Client: A methionine sits on a helix at this site, close to a pair of lysines. The target is a stress-response A/B barrel domain-containing protein from Sordariomycetidae, and I have an 87-residue minibinder designed against it.

Target sequence: MATPRIHRVTLFKLPDPEAQKKLLDAYETLGREQSKDGKPYLLYLCAGAATSPDMRAQGYTVAAKTEFASEEDVAFYDEQCAAHGALKKMSMTLGLAEKPLTMSFSGSPLIS

Starting binder: GPFSEEEREVQLQFAEQLEKQGLLKQPDKTPEETANEIMDLFEKQHPDLAEKMYAYFDRELRKQGGSSRMLQRLAIADTFYYMIYGM

Predicted starting complex, target first:
């Protein structure tokens, strides 16, 4: 409670529903296989397709939310996590024309 | 896609090398300086794949209003950065 988590939001422009499914399946695999020193380390992982058309989404169709205990775990996720590396490798088969939009921020829940 | 599975694996391995050498995040350099350093190294290690990547981005950039070697290098360097930090 006293230490805020690091949050990451990643948004993907994937208009093809089959590509969306492959990405979501890969996020499920990430959830099962993510490991640091033999233990799960992600504090939260959720991914999903956009639930309805919305002009404010600007063409993004899949979102993922990941939470980390520390900047060290973020760096591990980006640079060393084998499960995340596998997701990155799979994502290169999806034909992404644009880079995902990715933002990280620090925060604690404002409500419970 | 424009690159084979083997070529994409080489691209990813190179991006991982760049990360380990501290070449992807260089706050004291311009994006142009970083891209030039990255691509000088990539051309040395993988000259045929570098040429293929330059040709690909030349075509894509011409669709968007024009191409130059510097714009190609910026686009390729951004691709390597994305492979590590884009998700």
């Amino acid at each position: 409670m006293a230490t805020p988590r690091i949050h990451r939001v990643t948004l993907f422009k994937l208009p093809d529903p089959e590509a969306q499914k492959k990405l979501l399946d890969a996020y499920e695999t990430l959830g099962r296989e993510q490991s640091k020193d033999g233990k799960p380390y992600l504090l939260y992982l959720c991914a999903g397709a956009a639930t309805s058309p919305d002009m404010r989404a600007q063409g993004y169709t899949v979102a993922a939310k990941t939470e980390f205990a520390s900047e060290e775990d973020v760096a591990f996720y980006d640079e060393q996590c084998a499960a995340h590396g596998a997701l990155k490798k799979m994502s290169m088969t999806l034909g992404l024309a644009e880079k995902p939009l990715t933002m990280s921020f620090s925060g604690s829940p404002l409500i419970s | 896609g424009p690159f084979s599975e083997e070529e994409r694996e080489v691209q990813l391995q190179f991006a991982e090398q760049l990360e380990k050498q501290g070449l992807l995040k260089q706050p004291d350099k311009t994006p142009e300086e970083t891209a030039n350093e990255i691509m000088d190294l990539f051309e040395k290690q993988h000259p045929d794949l570098a040429e293929k990547m330059y040709a690909y981005f030349d075509r894509e950039l011409r669709k968007q209003g024009g191409s130059s070697r510097m714009l190609q290098r910026l686009a390729i360097a951004d691709t390597f950065y994305y492979m590590i930090y884009g998700m």

How do the two meet?

Consultant: That methionine is target Met92, and binder Arg8 in helix 1 and Met83 in helix 4 both rest against it. The lysines are target Lys88 and Lys89. The structures and effects I describe are predictions from a structural model, plausible but not verified by measurement. Every mutation is in the binder, and each variant is compared with the template, meaning the best design so far.

Client: Does Glu9→Asp sacrifice binding strength?

Consultant: No, predicted strength is preserved. Glu9, in helix 1, only grazes target Lys89, while the shorter aspartate forms a salt bridge with it. An exposed charge pair may earn little because water already satisfies both partners. The template keeps Glu9.

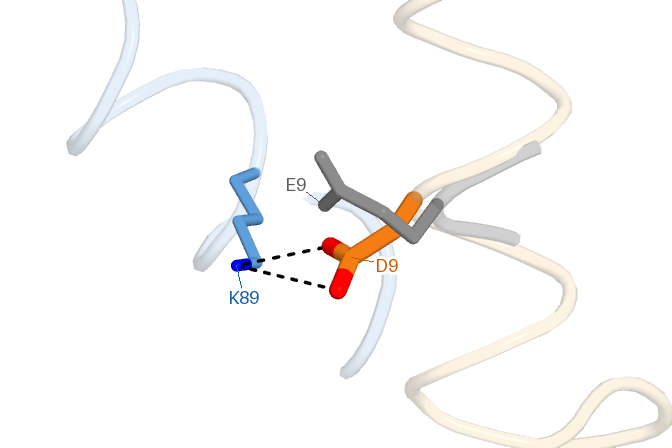
Glu9→Asp beside target Lys89, with the old side chain in gray, the new one in orange and the target's residues in blue. Only one of the repeated predictions is pictured each time, with dashes for its possible hydrogen bonds; some don't hold up in repeat predictions, and the text doesn't count them.

Client: What is the net effect of Ile84→Leu?

Consultant: A net loss in predicted binding. Ile84, in helix 4, hydrogen-bonds through its backbone to target Lys88. With leucine, the binder cannot be placed reliably on the target. A backbone bond alone doesn't explain this, though isoleucine's shape may help position the end of the helix.

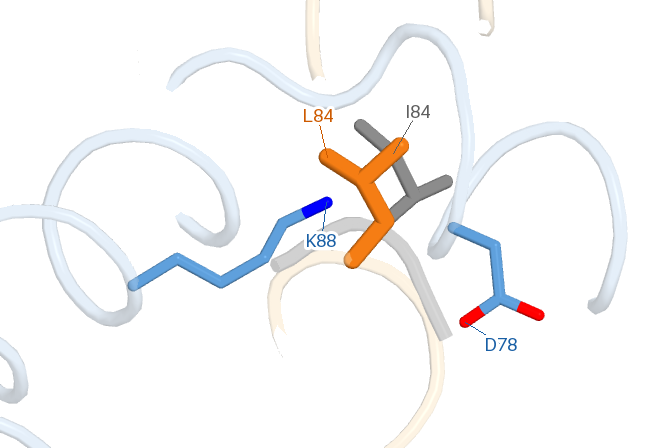
Ile84→Leu with target Asp78 and Lys88.

Client: Judge Ile84→Glu: does binding drop?

Consultant: Yes, it is predicted to drop. Glutamate might seem a natural partner for target Lys88, but the binding arrangement becomes uncertain, so I can't say whether the backbone bond survives. Nearby target Asp78 and Glu79 may make an acid unwelcome. Ile84 stays.

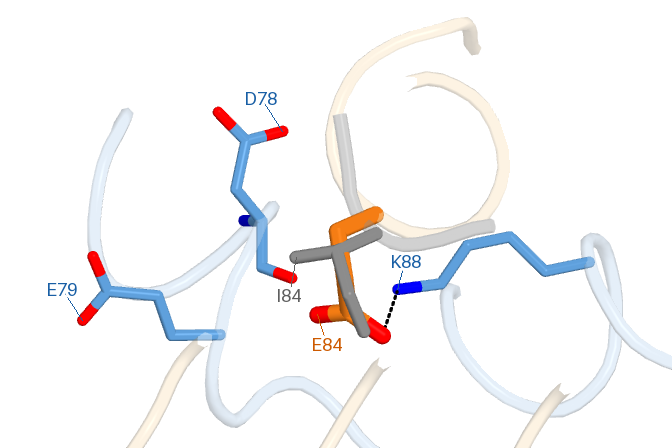
Ile84→Glu with target Asp78, Glu79 and Lys88.

Client: Should I prioritize Met83→Gly when choosing which binders to make?

Consultant: No, deprioritize it; expected binding falls sharply. Met83 lies against target Met92, and the glycine variant has no dependable docking position. Glycine removes the nonpolar side chain and also tends to loosen helices, so either effect could contribute.

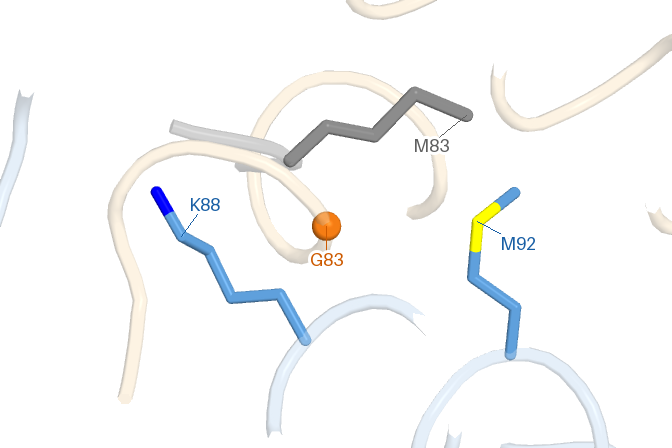
Met83→Gly with target Lys88 and Met92.

Client: Does Tyr82→Ile give up binding strength?

Consultant: Yes, modelled strength is sacrificed. Tyr82, in helix 4, leans on Lys99 in a target loop, whereas with isoleucine the complex is poorly defined. Isoleucine branches close to the backbone, which may suit this position badly or limit its reach toward the lysine.

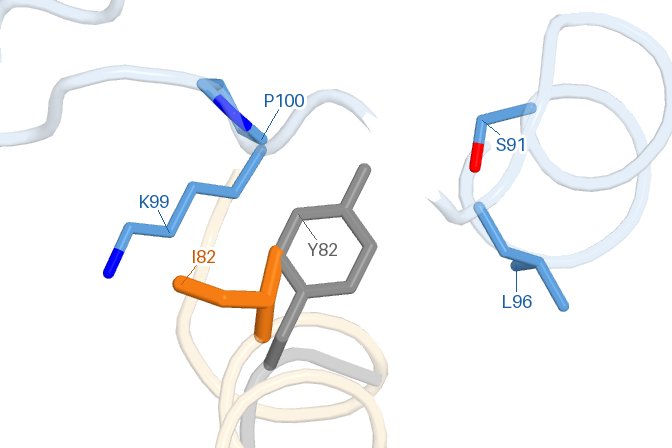
Tyr82→Ile with target Ser91, Leu96, Lys99 and Pro100.

Client: What is the net effect when the template takes Glu9→Leu?

Consultant: A large net gain in predicted binding. Where glutamate only brushes target Lys89, leucine settles against both Lys89 and Met92. Binder Glu5 also gains contact with target Thr93, and binder Leu12 with target Lys88. A lysine's stalk is hydrocarbon, so together with the methionine it probably offers a greasy surface that suits leucine. This variant becomes the template.

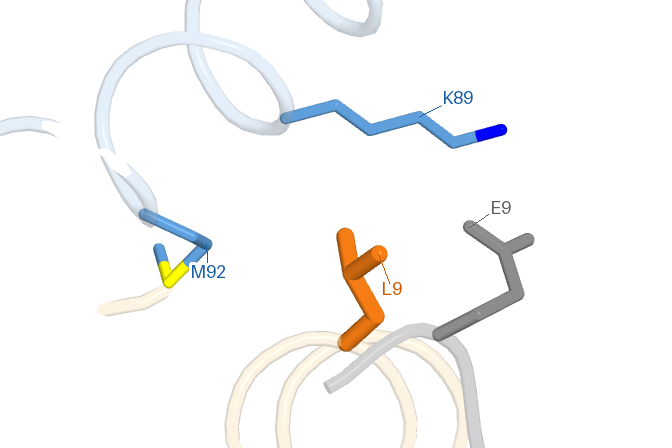
Glu9→Leu with target Lys89 and Met92.

Client: How about Arg8→Ile: does binding drop?

Consultant: Yes, computed binding drops. Arg8 both touches target Met92 and hydrogen-bonds to its backbone. Isoleucine keeps the packing, but its side chain cannot donate that bond. Binder Leu9 also loses target Met92, and Leu12 loses target Lys88, although binder Met87 gains a backbone hydrogen bond to target Thr10. Arginine may help seat helix 1, and it stays.

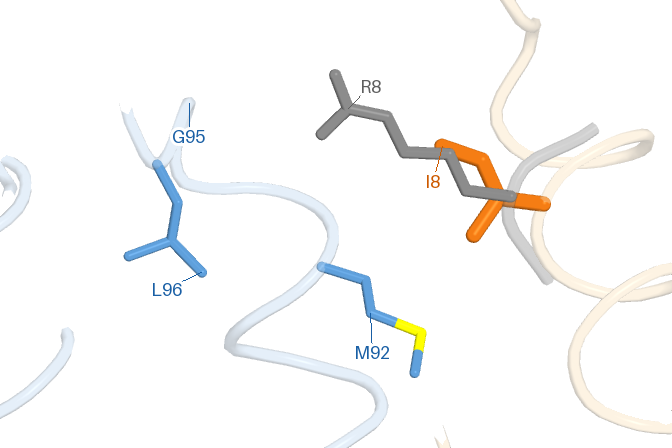
Arg8→Ile with target Met92, Gly95 and Leu96.

Client: Should Leu12→Met be a priority?

Consultant: No, predicted binding falls. Either side chain reaches from helix 1 to target Lys88 and Lys89. The variant even adds a salt bridge from binder Glu16 to target Lys89 and a backbone hydrogen bond from binder Met87 to target Thr10. The contacts don't explain the loss; methionine's flexibility is one possible cost.

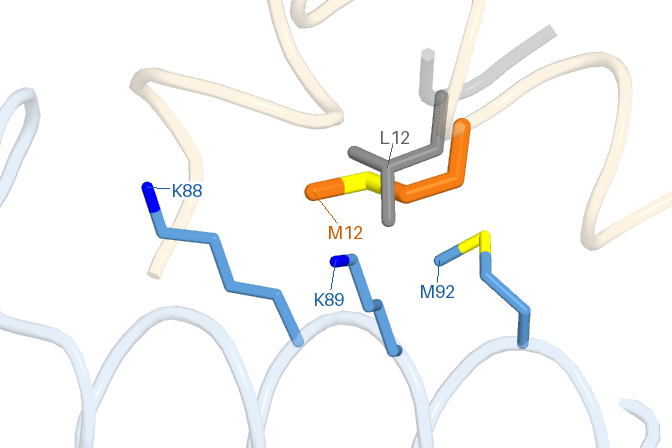
Leu12→Met with target Lys88, Lys89 and Met92.

Client: Does Leu12→Val sacrifice strength?

Consultant: Yes, a great deal of predicted strength. Valine touches target Lys89 and Met92 but gives up leucine's contact with target Lys88, and binder Leu9 comes off Met92. Being shorter and less comfortable in a helix, valine probably fills this space poorly.

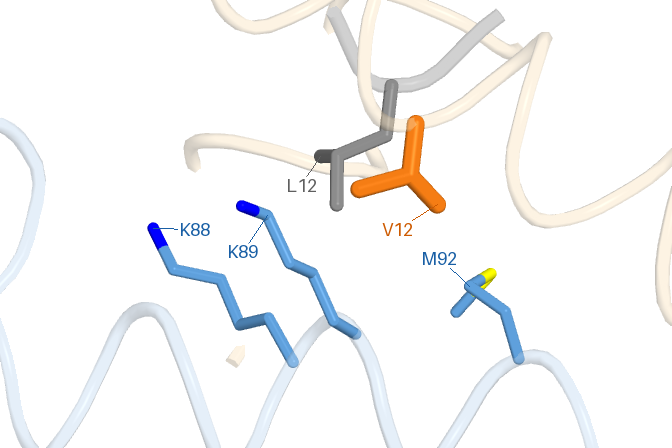
Leu12→Val with target Lys88, Lys89 and Met92.

Client: What does Leu12→Phe do to binding overall?

Consultant: It gives a net gain in modelled binding. Phenylalanine retains target Lys88 and Lys89 and reaches Met92 as well, while binder Met87 gains a backbone hydrogen bond to target Thr10. That bond also appears in variants that fare worse, so the likelier cause is the broad, rigid ring covering the patch. Phe12 joins Leu9 in the template.

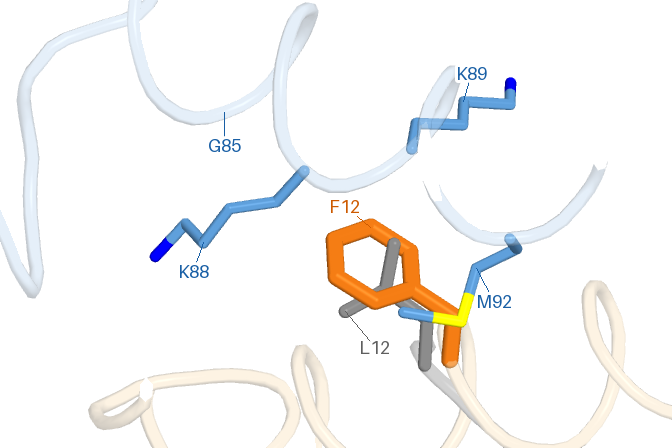
Leu12→Phe with target Gly85, Lys88, Lys89 and Met92.

Client: Judge the Glu19→Asn variant: does binding drop?

Consultant: No, it is predicted to climb. Glu19, in helix 1, presses against target Glu79, putting negative charges close together. Neutral asparagine instead hydrogen-bonds to that residue's backbone. Trading repulsion for a bond plausibly explains the gain, which comes even though binder Asp78 loses its salt bridge to target Lys99. Asn19 is carried forward.

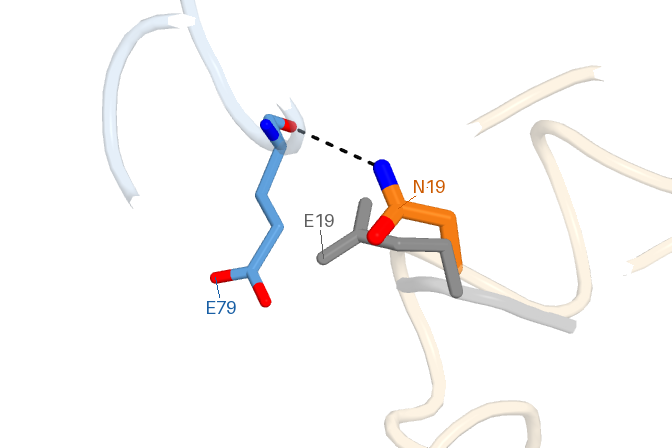
Glu19→Asn with target Glu79.

Client: Should I prioritize Lys25→Val?

Consultant: There's no particular reason to; expected binding is about unchanged. Lys25, in a binder loop, skims target Glu79, and valine makes no lasting contact with the target. Binder Met87 meanwhile trades target Pro100 for Leu87. Position 25 seems peripheral, and the template keeps its lysine.

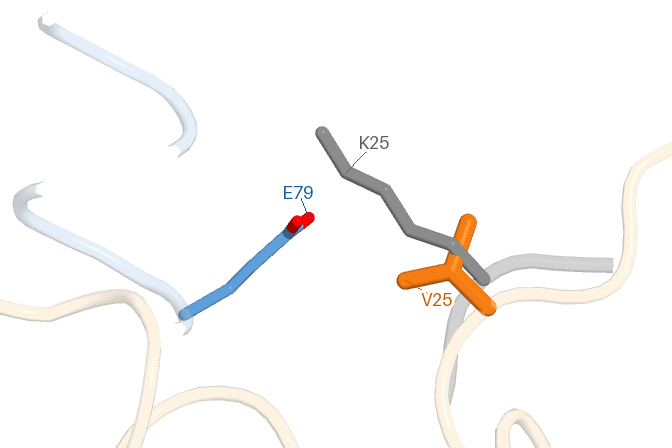
Lys25→Val with target Glu79.

Client: Does Tyr82→Glu cost binding strength?

Consultant: No, computed strength is preserved. Glutamate lies along target Lys99 as tyrosine does. The salt bridge from binder Asp78 to that lysine returns, and binder Met87 shifts from target Pro100 to Leu87. The ring appears dispensable, so isoleucine's trouble may be its shape, although that comparison uses an earlier template. Tyr82 stays.

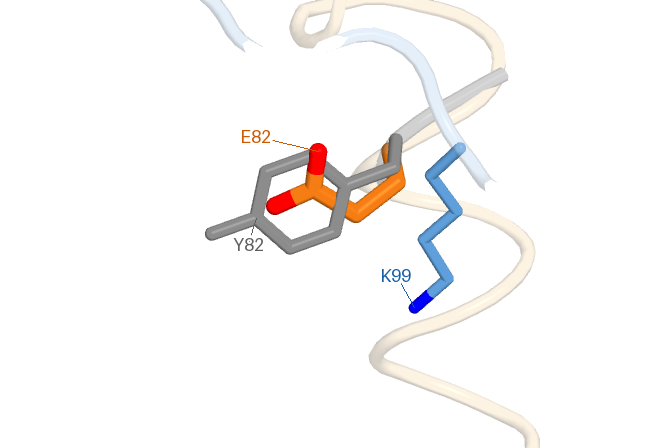
Tyr82→Glu with target Lys99.

Client: What is the net effect of Met87→His?

Consultant: A net loss in predicted binding. Met87, the binder's terminal residue, nestles among target Phe12, Lys88, Ser91 and Pro100. Histidine keeps the backbone hydrogen bond to target Thr10 and the contacts with target Phe12 and Lys88, but loses Ser91 and Pro100. A stiff, more polar ring probably follows this pocket less well than a pliable nonpolar chain.

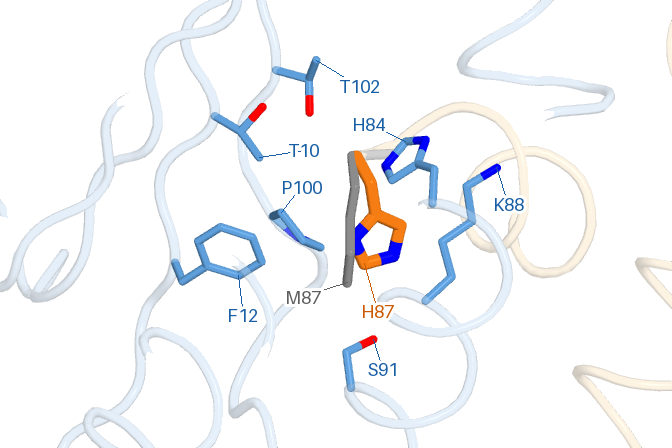
Met87→His with target Thr10, Phe12, His84, Lys88, Ser91, Pro100 and Thr102.

Client: Consider Leu9→Tyr: does binding drop?

Consultant: No, it holds steady in the predictions. In the current template Leu9 touches target Met92. Tyrosine spreads over target Lys89, Met92 and Thr93, and binder Arg8 gains packing against Met92. Wider contact brings no clear benefit, perhaps because leucine already covers the part that matters. Leu9 remains.

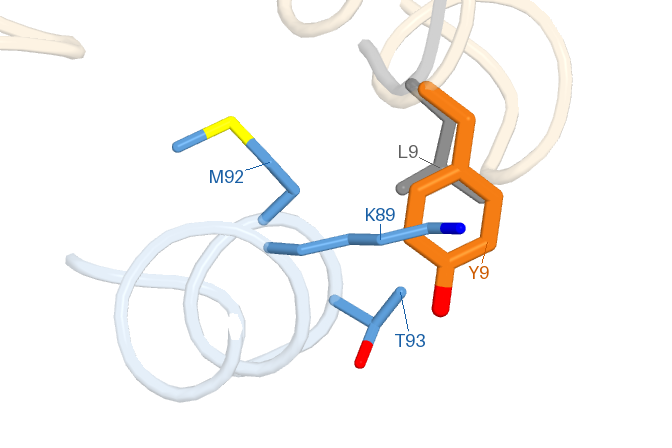
Leu9→Tyr with target Lys89, Met92 and Thr93.

Client: Should Ile84→Asp go high on my list?

Consultant: No, deprioritize it; predicted binding falls steeply. The template has the backbone bond from Ile84 to target Lys88, while the variant gives no trustworthy arrangement to inspect. Aspartate is a poor helix former and would bring negative charge near target Asp78. Since leucine and glutamate also lose ground, both shape and nonpolar character probably matter here.

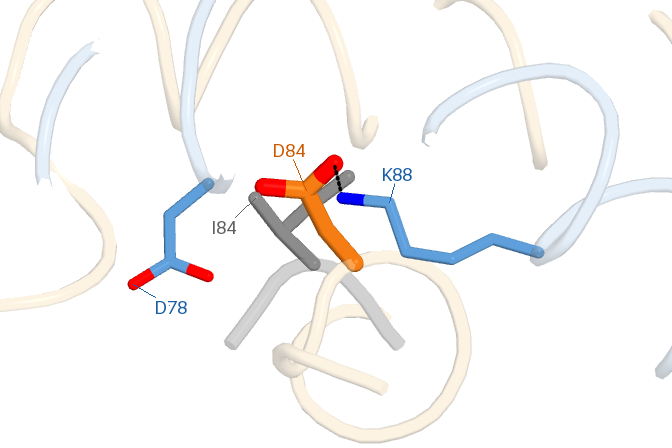
Ile84→Asp with target Asp78 and Lys88.

Client: Does Phe12→Met in the binder sacrifice strength?

Consultant: Yes, modelled strength is sacrificed. Methionine holds on to target Lys88 and Met92 but lacks the ring's contact with Lys89. Binder Glu16 gains a salt bridge to that lysine and binder Arg8 packs against target Met92, apparently without making up the difference. This fits a preference for a broad, firm side chain, and Phe12 stays.

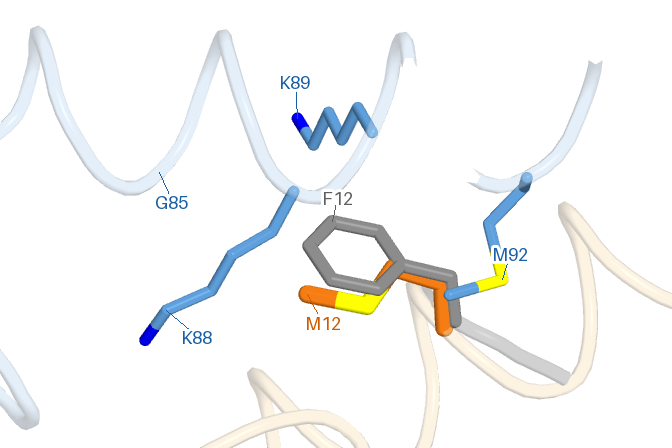
Binder Phe12→Met with target Gly85, Lys88, Lys89 and Met92.

Client: What is the net effect of altering the template with Tyr82→Gln?

Consultant: Essentially no net effect on predicted binding. Glutamine takes over tyrosine's contact with target Lys99, and binder Asp78 regains its salt bridge to that lysine. Glutamine and glutamate fare alike, which suggests that a negative charge at position 82 adds little. The template is unchanged.

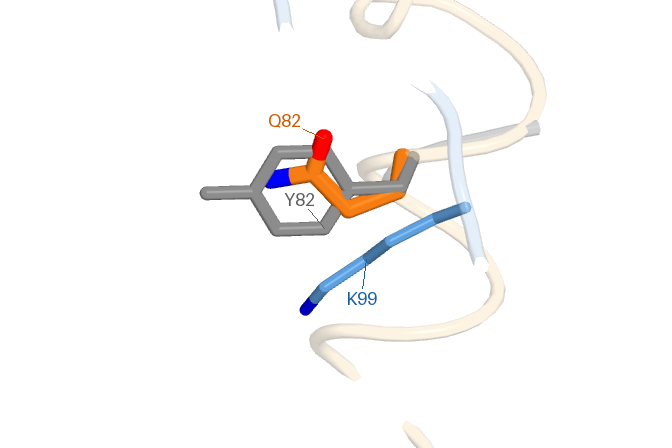
Tyr82→Gln with target Lys99.

Client: Judge Tyr85→Arg: does binding to the target drop?

Consultant: Yes, it is predicted to drop sharply. Tyr85, in helix 4, rests against target Asp78 and Glu79 and hydrogen-bonds to Glu79. Arginine replaces those contacts with salt bridges to both acids. The charges match, but the ring's fit and its hydrogen bond seem to be worth much more, perhaps because charged groups are costly to pull away from water.

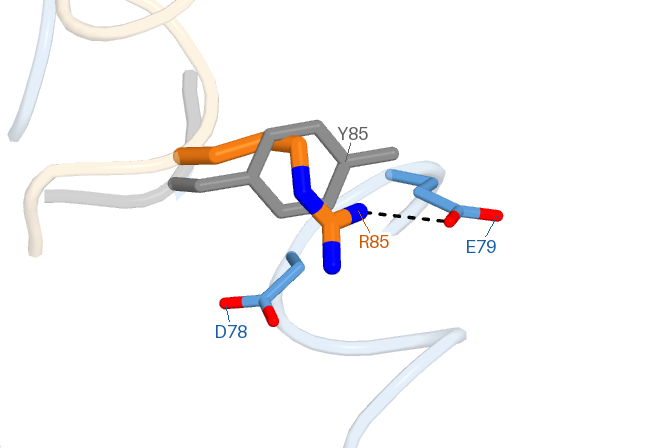
Tyr85→Arg with target Asp78 and Glu79.

Client: Which design comes out best overall?

Consultant: The one carrying Glu9→Leu + Leu12→Phe + Glu19→Asn. Its predicted binding is far better than the starting binder's, and its interface is modelled with confidence.

Final binder: GPFSEEERLVQFQFAEQLNKQGLLKQPDKTPEETANEIMDLFEKQHPDLAEKMYAYFDRELRKQGGSSRMLQRLAIADTFYYMIYGM

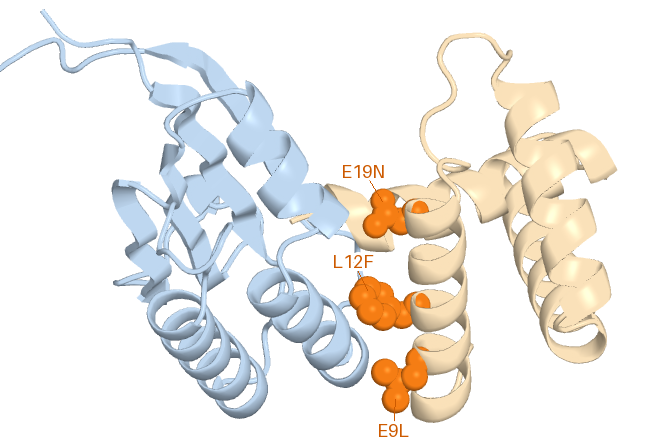
The whole final complex, with the target in pale blue, the binder in pale orange and the side chains that differ from the start as orange spheres.

Client: So what does this target want from a binder?

Consultant: On binder helix 1, the predictions favor nonpolar cover for target Met92 and the stalks of Lys88 and Lys89. That means leucine or tyrosine at position 9 and phenylalanine at 12, where leucine comes next, methionine does worse and valine much worse. They also favor arginine at 8 and neutral asparagine at 19, each hydrogen-bonding to the target's backbone.

At the binder's other end, they favor keeping Met83 against target Met92, isoleucine at 84, Tyr85 against target Asp78 and Glu79, and a flexible Met87 in the pocket by target Phe12. Binder position 82 accepts tyrosine, glutamate or glutamine, and position 25 takes lysine or valine equally well.

They argue against isoleucine at binder positions 8 and 82, glycine at 83, leucine at 84, histidine at 87, and acids at 19 or 84, near the target's own acids. Above all, they favor well-fitted packing over extra salt bridges, which bring no predicted net gain in any of these variants.